The target is a transcription factor zinc-finger domain-containing protein from unclassified Elusimicrobiota, possibly just one domain of it.

Target sequence: MAHCPKCRVIELEEFDSEKGIKLDQCPECGGRWFDMGELEKSSAHPEKVAQAKIDGPLRPRETDRNCPRCDRAMLNAGFISEFLRADLCQDGHGLWLDKHELHLVDKLLAE

Starting nanobody, numbered sequentially along the chain: QVQLVESGGRLVQTGGSLRLSCAASGDVDSINLMGWFRQAPGKEREFVAAIFLDDGETYYADSVAGRFTISRDNAKNTVALQMNSLKPEDTAIYYCAAGVRIQSVVWKTYWGQGTQVTVSS

All structures and binding outcomes described here were computed, not measured.

## Position 109 in CDR3

The first mutant carried p.Thr109Lys, replacing a binder threonine that lay against target Glu82. Predicted affinity decreased sharply, and the starting design remained the template. No reliable pose emerged, so the reason was unclear, but simply offering a positive charge near Glu82 was not enough.

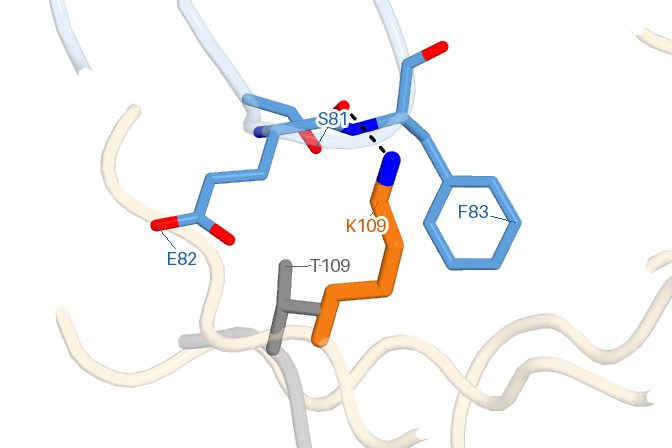
Binder p.Thr109Lys beside target Ser81, Glu82 and Phe83, with the old side chain gray, the new one orange and target residues blue. Throughout, dashed lines are the polar contacts of just the one model drawn; the text follows the consensus of the predictions, so the two can differ.

## Position 97 in CDR3

The replacement p.Ala97Val enlarged one of several binder residues surrounding target Phe83. This mutant was a poorer predicted binder. Valine still touched the ring, so its two extra methyl groups may have crowded an already filled space.

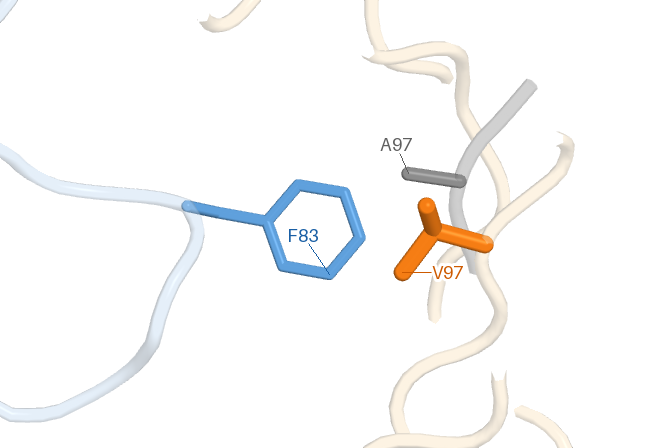
Binder p.Ala97Val with target Phe83.

## Position 52 in CDR2

Binder Phe52 covered target Leu104, Lys107 and Leu108 before p.Phe52Thr. Predicted binding was essentially unchanged, and the template stayed as it was. Threonine reached only Lys107, while binder Val105 picked up target Ala52. The ring's leucine contacts seemed dispensable in this setting.

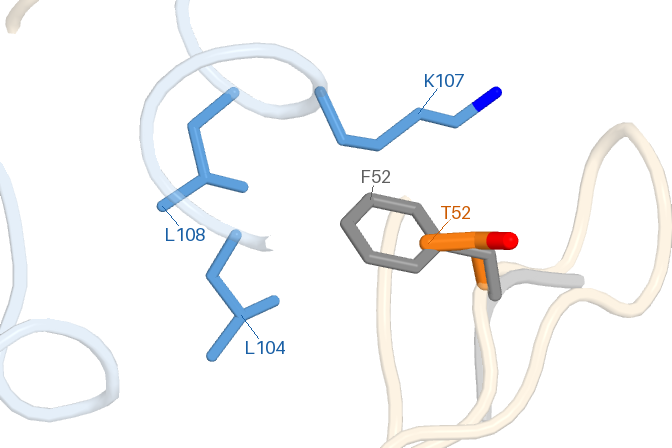
Binder p.Phe52Thr with target Leu104, Lys107 and Leu108.

## Position 107 in CDR3

Next came p.Trp107Tyr, where the binder's indole rested on target Ile80, Ser81 and Leu108. Predicted affinity increased, and this mutant became the template. Tyrosine kept all three contacts and added a hydrogen bond to the Leu108 backbone and a main-chain pairing with Ile80. Binder Leu33, Phe47 and Val105 also gained contacts with target Leu108, Phe83 and Ala52, respectively. The smaller, hydroxyl-tipped ring probably let the surfaces settle closer.

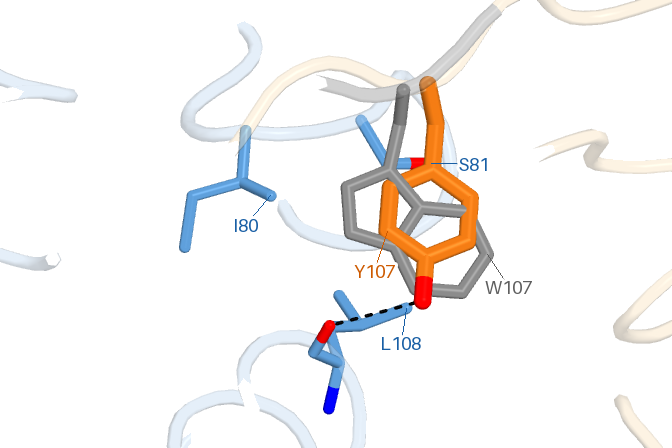
Binder p.Trp107Tyr with target Ile80, Ser81 and Leu108.

## Position 101 in CDR3

Binder Arg101, replaced in p.Arg101Asn, lay on target Leu109 and hydrogen-bonded to the Ala110 backbone, though near the like charge of Lys48. The replacement was expected to hurt. Asparagine only grazed target Glu111 and was presumably too short to reach the backbone.

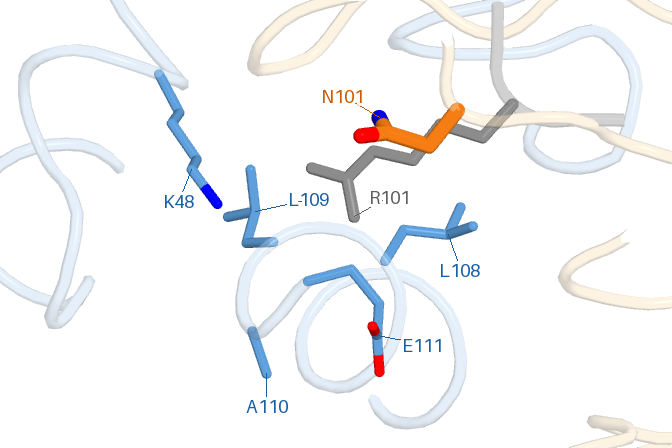
Binder p.Arg101Asn with target Lys48 and Leu108 through Glu111.

## Position 57 in CDR2

With p.Glu57Gln, the binder lost the charge of a residue salt-bridged to target Lys107. Predicted affinity held about level, and the replacement was not kept. Glutamine hardly met the lysine, but binder Asp54 and Asp55 also paired with it, which may have made a third acid redundant.

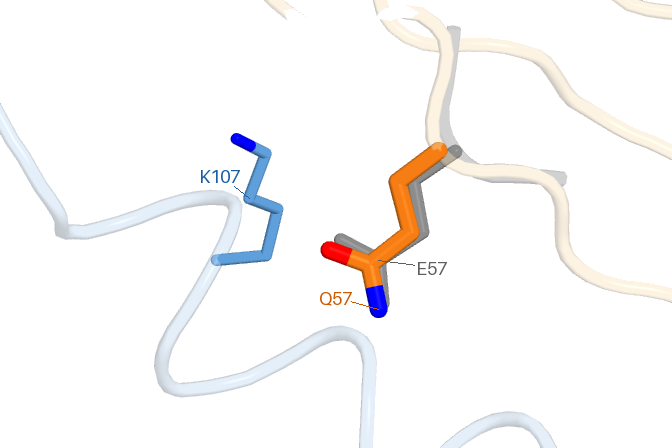
Binder p.Glu57Gln with target Lys107.

## Leucine at position 101

The replacement p.Arg101Leu put a hydrophobic side chain where the binder's arginine had met target Leu109 and the Ala110 backbone. Predicted binding was reduced. Leucine merely brushed target Glu111, while binder Tyr59 gained target Lys107 and binder Val105 lost target Ala52. Relieving the repulsion from target Lys48 apparently did not repay the loss of arginine's reach and hydrogen bond.

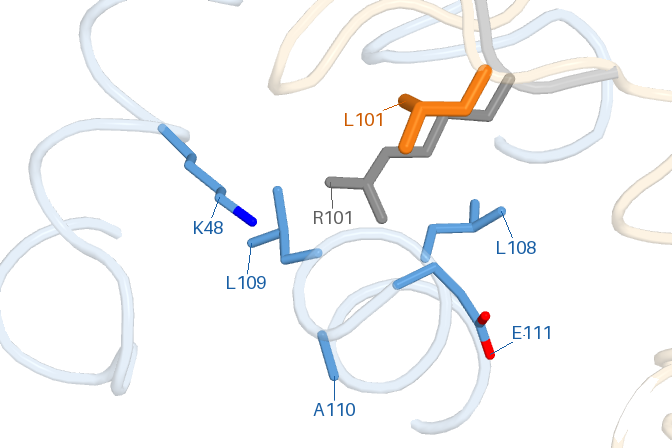
Binder p.Arg101Leu with target Lys48 and Leu108 through Glu111.

## Positions 33 and 101

This mutant combined p.Leu33Phe, at a CDR1 residue touching target Phe83 and Leu108, with p.Arg101Lys, at the arginine bonded to the target's Ala110 backbone. It was a much poorer predicted binder. Binder Phe33 kept both partners and binder Thr109 gained Phe83, but the lysine held no lasting contact. Crowding by the ring or loss of the guanidinium could have been responsible; this mutant alone could not separate them.

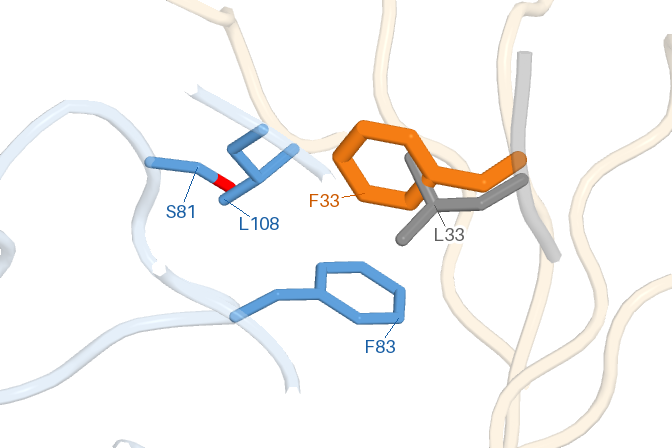
Binder p.Leu33Phe with target Ser81, Phe83 and Leu108.

## Position 54 in CDR2

Binder Asp54 formed a salt bridge with target Lys107, and p.Asp54Gln neutralized it. Predicted binding was about the same, so the template was retained. Glutamine found no stable partner, but binder Glu57 and Tyr59 now packed against the lysine, perhaps compensating.

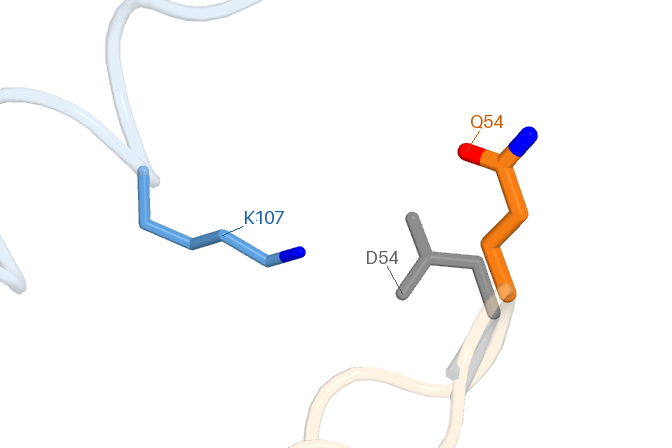
Binder p.Asp54Gln with target Lys107.

## Positions 99 and 107

Two CDR3 replacements came together: p.Gly99Ser, where glycine scarcely reached target Phe83, and p.Tyr107Arg, at the ring lying on target Ile80, Ser81 and Leu108. Predicted affinity decreased. Serine packed against Phe83, and arginine kept both backbone hydrogen bonds and added a salt bridge to target Glu111. However, neither it nor binder Leu33 packed on Leu108 any longer, and binder Asp54 lost target Lys107 and lay near the like-charged Glu111. Poorer coverage of Leu108 was a plausible cause, though neither replacement was isolated.

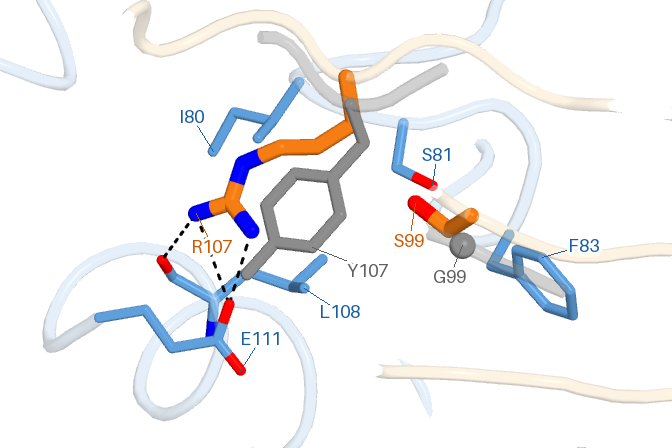
Binder p.Tyr107Arg and p.Gly99Ser with target Ile80, Ser81, Phe83, Leu108 and Glu111.

## Leucine at position 52

In p.Phe52Leu, an aliphatic side chain replaced the binder's ring over target Leu104, Lys107 and Leu108. This was expected to hurt. Leucine touched only Lys107, and binder Asp54 lost its salt bridge to it. Threonine had shed the same leucine contacts without penalty, albeit on the earlier template, so the contacts did not readily explain the difference.

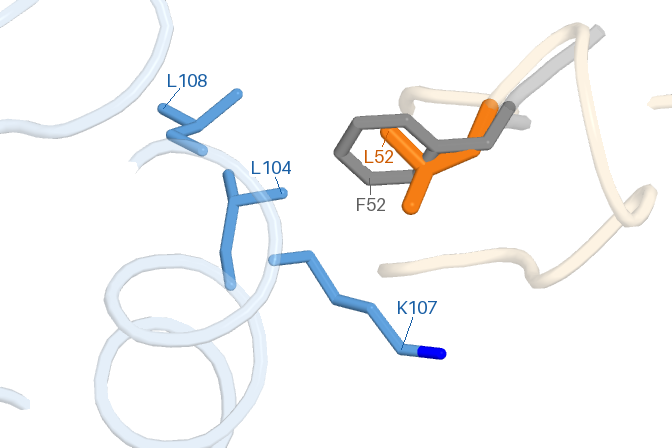
Binder p.Phe52Leu with target Leu104, Lys107 and Leu108.

## Position 59 in CDR2

Binder Tyr59 lay across His103 and Leu104 of a target helix. With p.Tyr59Arg, predicted binding was greatly reduced. Arginine kept Leu104 and formed a salt bridge with target Glu101, but gave up His103, and binder Leu33 slipped off target Leu108. A flexible, charged chain was probably a poor substitute for a flat ring on this helix.

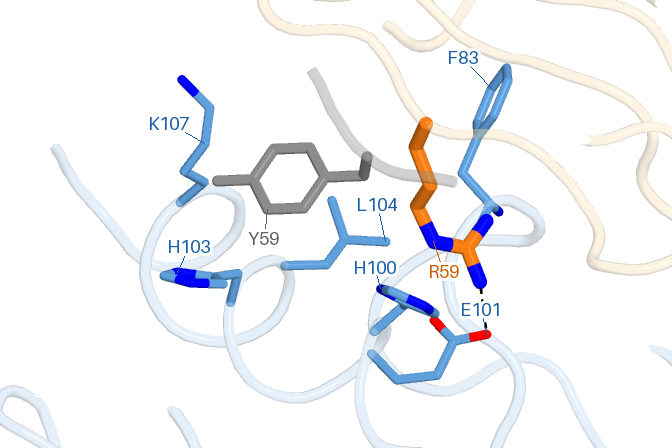
Binder p.Tyr59Arg with target Phe83, His100, Glu101, His103, Leu104 and Lys107.

## Positions 98 and 109

Here p.Ala98Arg, at an alanine only grazing target Phe83, accompanied p.Thr109Val, at the threonine against target Glu82. Predicted affinity fell steeply. The arginine gained nothing, and valine traded Glu82 for Phe83. Binder Leu33, Asp54 and Arg101 lost their links to target Leu108, Lys107 and Ala110, respectively, suggesting a broad shift that could not be assigned to either replacement.

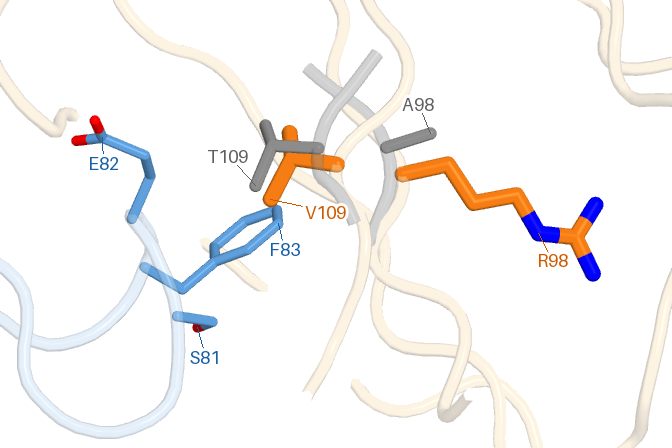
Binder p.Thr109Val and p.Ala98Arg with target Ser81, Glu82 and Phe83.

## Methionine at position 107

The replacement p.Tyr107Met removed the binder's phenol from target Ile80, Ser81 and Leu108. The mutant was a poorer predicted binder. Methionine kept the main-chain pairing with Ile80 but lost the packing against it and the hydrogen bond to Leu108. Binder Leu33 also lost Leu108, and binder Arg101 its bond to target Ala110. The rigid ring and its hydroxyl seemed to organize this whole patch.

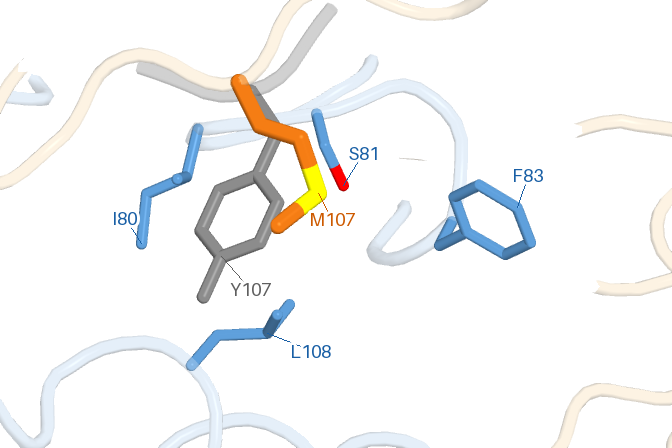
Binder p.Tyr107Met with target Ile80, Ser81, Phe83 and Leu108.

## Position 33 in CDR1

This time p.Leu33Phe stood alone, at the binder leucine contacting target Phe83 and Leu108. It was expected to hurt severely, so it could by itself have accounted for the earlier double mutant. Phenylalanine kept both contacts, but binder Arg101 lost its hydrogen bond to target Ala110. The larger ring may have wedged the surfaces apart.

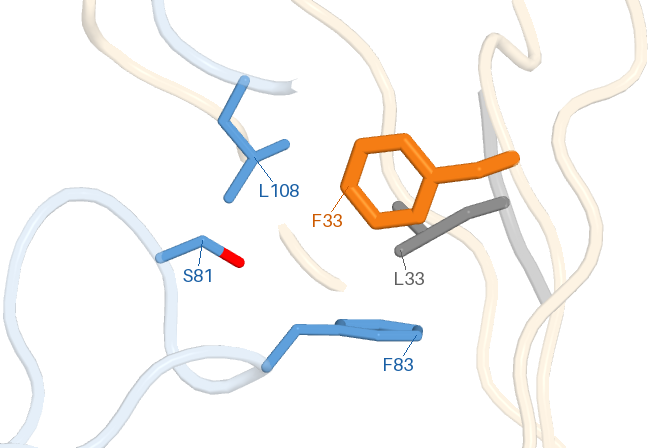
Binder p.Leu33Phe with target Ser81, Phe83 and Leu108.

## Position 105 in CDR3

Binder Val105 sat among target Lys48, Gln51, Ala52 and Leu109, and p.Val105Thr exchanged one of its methyls for a hydroxyl. Predicted binding was improved, making this the new template. Threonine preserved all four contacts and added a hydrogen bond to target Asp55, most likely because it supplied a donor with almost no change in shape.

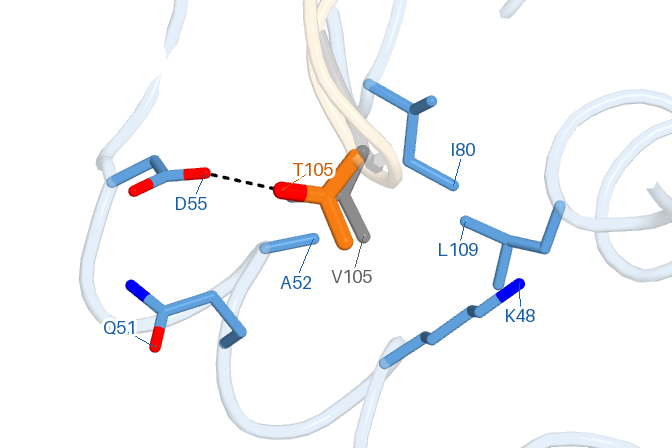
Binder p.Val105Thr with target Lys48, Gln51, Ala52, Asp55, Ile80 and Leu109.

## Positions 104 and 106

The flanking binder residues changed together in p.Ser104Pro and p.Val106Arg. Serine had only skimmed target Lys48 and Leu109, and valine target Asp55 and Ile80. The mutant was a better predicted binder, and both replacements entered the template. Arginine lay along target Asp55 and Leu58 and hydrogen-bonded to the backbones of Asp55 and Gly56, whereas proline just brushed Leu109. Arginine's contacts offered the more visible explanation, but proline might have stiffened the loop, and neither was tested alone.

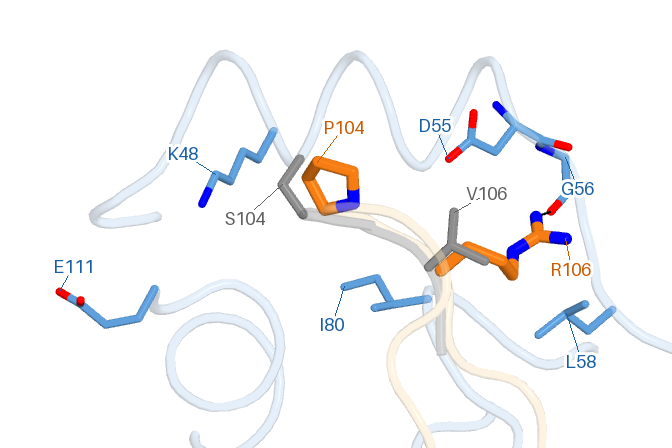
Binder p.Val106Arg and p.Ser104Pro with target Lys48, Asp55, Gly56, Leu58, Ile80 and Glu111.

## Positions 101 and 104

In this mutant, p.Arg101Glu reversed the charge of a binder residue now bonded to the target's Leu108 and Ala110 backbones, and p.Pro104Leu replaced the proline at the edge of target Leu109. Predicted affinity decreased, and neither was kept. Glutamate made no persistent contact, leucine only grazed target Lys48 and Leu109, and binder Glu57 stopped packing against target Lys107. Glutamate cannot donate arginine's hydrogen bonds, a loss consistent with the other position 101 mutants, though removing proline may also have mattered.

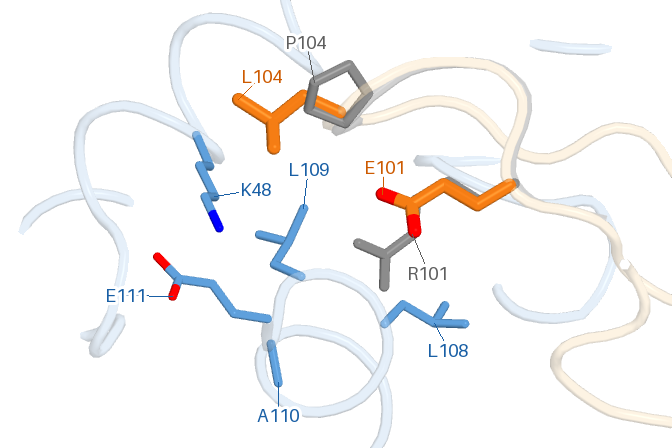
Binder p.Arg101Glu and p.Pro104Leu with target Lys48 and Leu108 through Glu111.

## What the target wants

The best design carried p.Ser104Pro, p.Val105Thr, p.Val106Arg and p.Trp107Tyr. It was a far better predicted binder than the starting nanobody, with a confidently modelled interface.

Final sequence: QVQLVESGGRLVQTGGSLRLSCAASGDVDSINLMGWFRQAPGKEREFVAAIFLDDGETYYADSVAGRFTISRDNAKNTVALQMNSLKPEDTAIYYCAAGVRIQPTRYKTYWGQGTQVTVSS

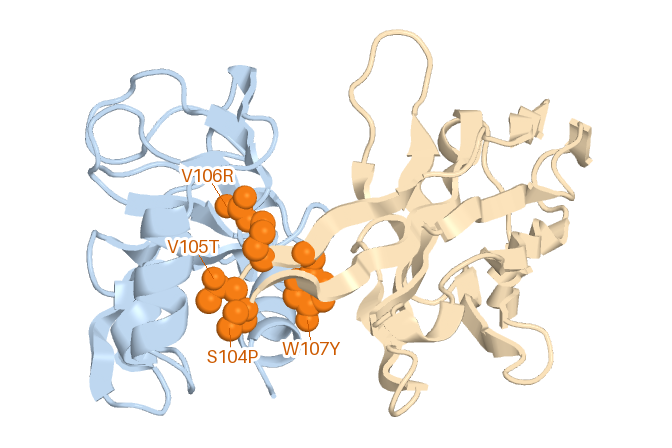
The final complex, with the target pale blue, the binder pale orange and side chains differing from the start as orange spheres.

The predictions favored a snug hydrophobic seat for target Phe83, built from binder Leu33, Phe37, Phe47, Ala50 and Ala97, with no extra bulk at 33 or 97. They also favored binder Tyr59 against the target helix at His103 and Leu104, and keeping binder Thr109 beside target Glu82. Binder position 52 tolerated phenylalanine or threonine, but leucine fared worse. Of the binder's acids around target Lys107, either Asp54 or Glu57 could be neutralized singly with little predicted effect.

In the binder's CDR3, the predictions favored side chains that combined packing with hydrogen bonds, often to the target's backbone: Arg101 to Leu108 and Ala110, Thr105 to Asp55, Tyr107 to Leu108, and Arg106, introduced alongside Pro104, to Asp55 and Gly56. They argued against replacing Arg101, crowding Phe83, or trading the tyrosines at binder positions 59 and 107 for flexible side chains, even ones that offered a new salt bridge.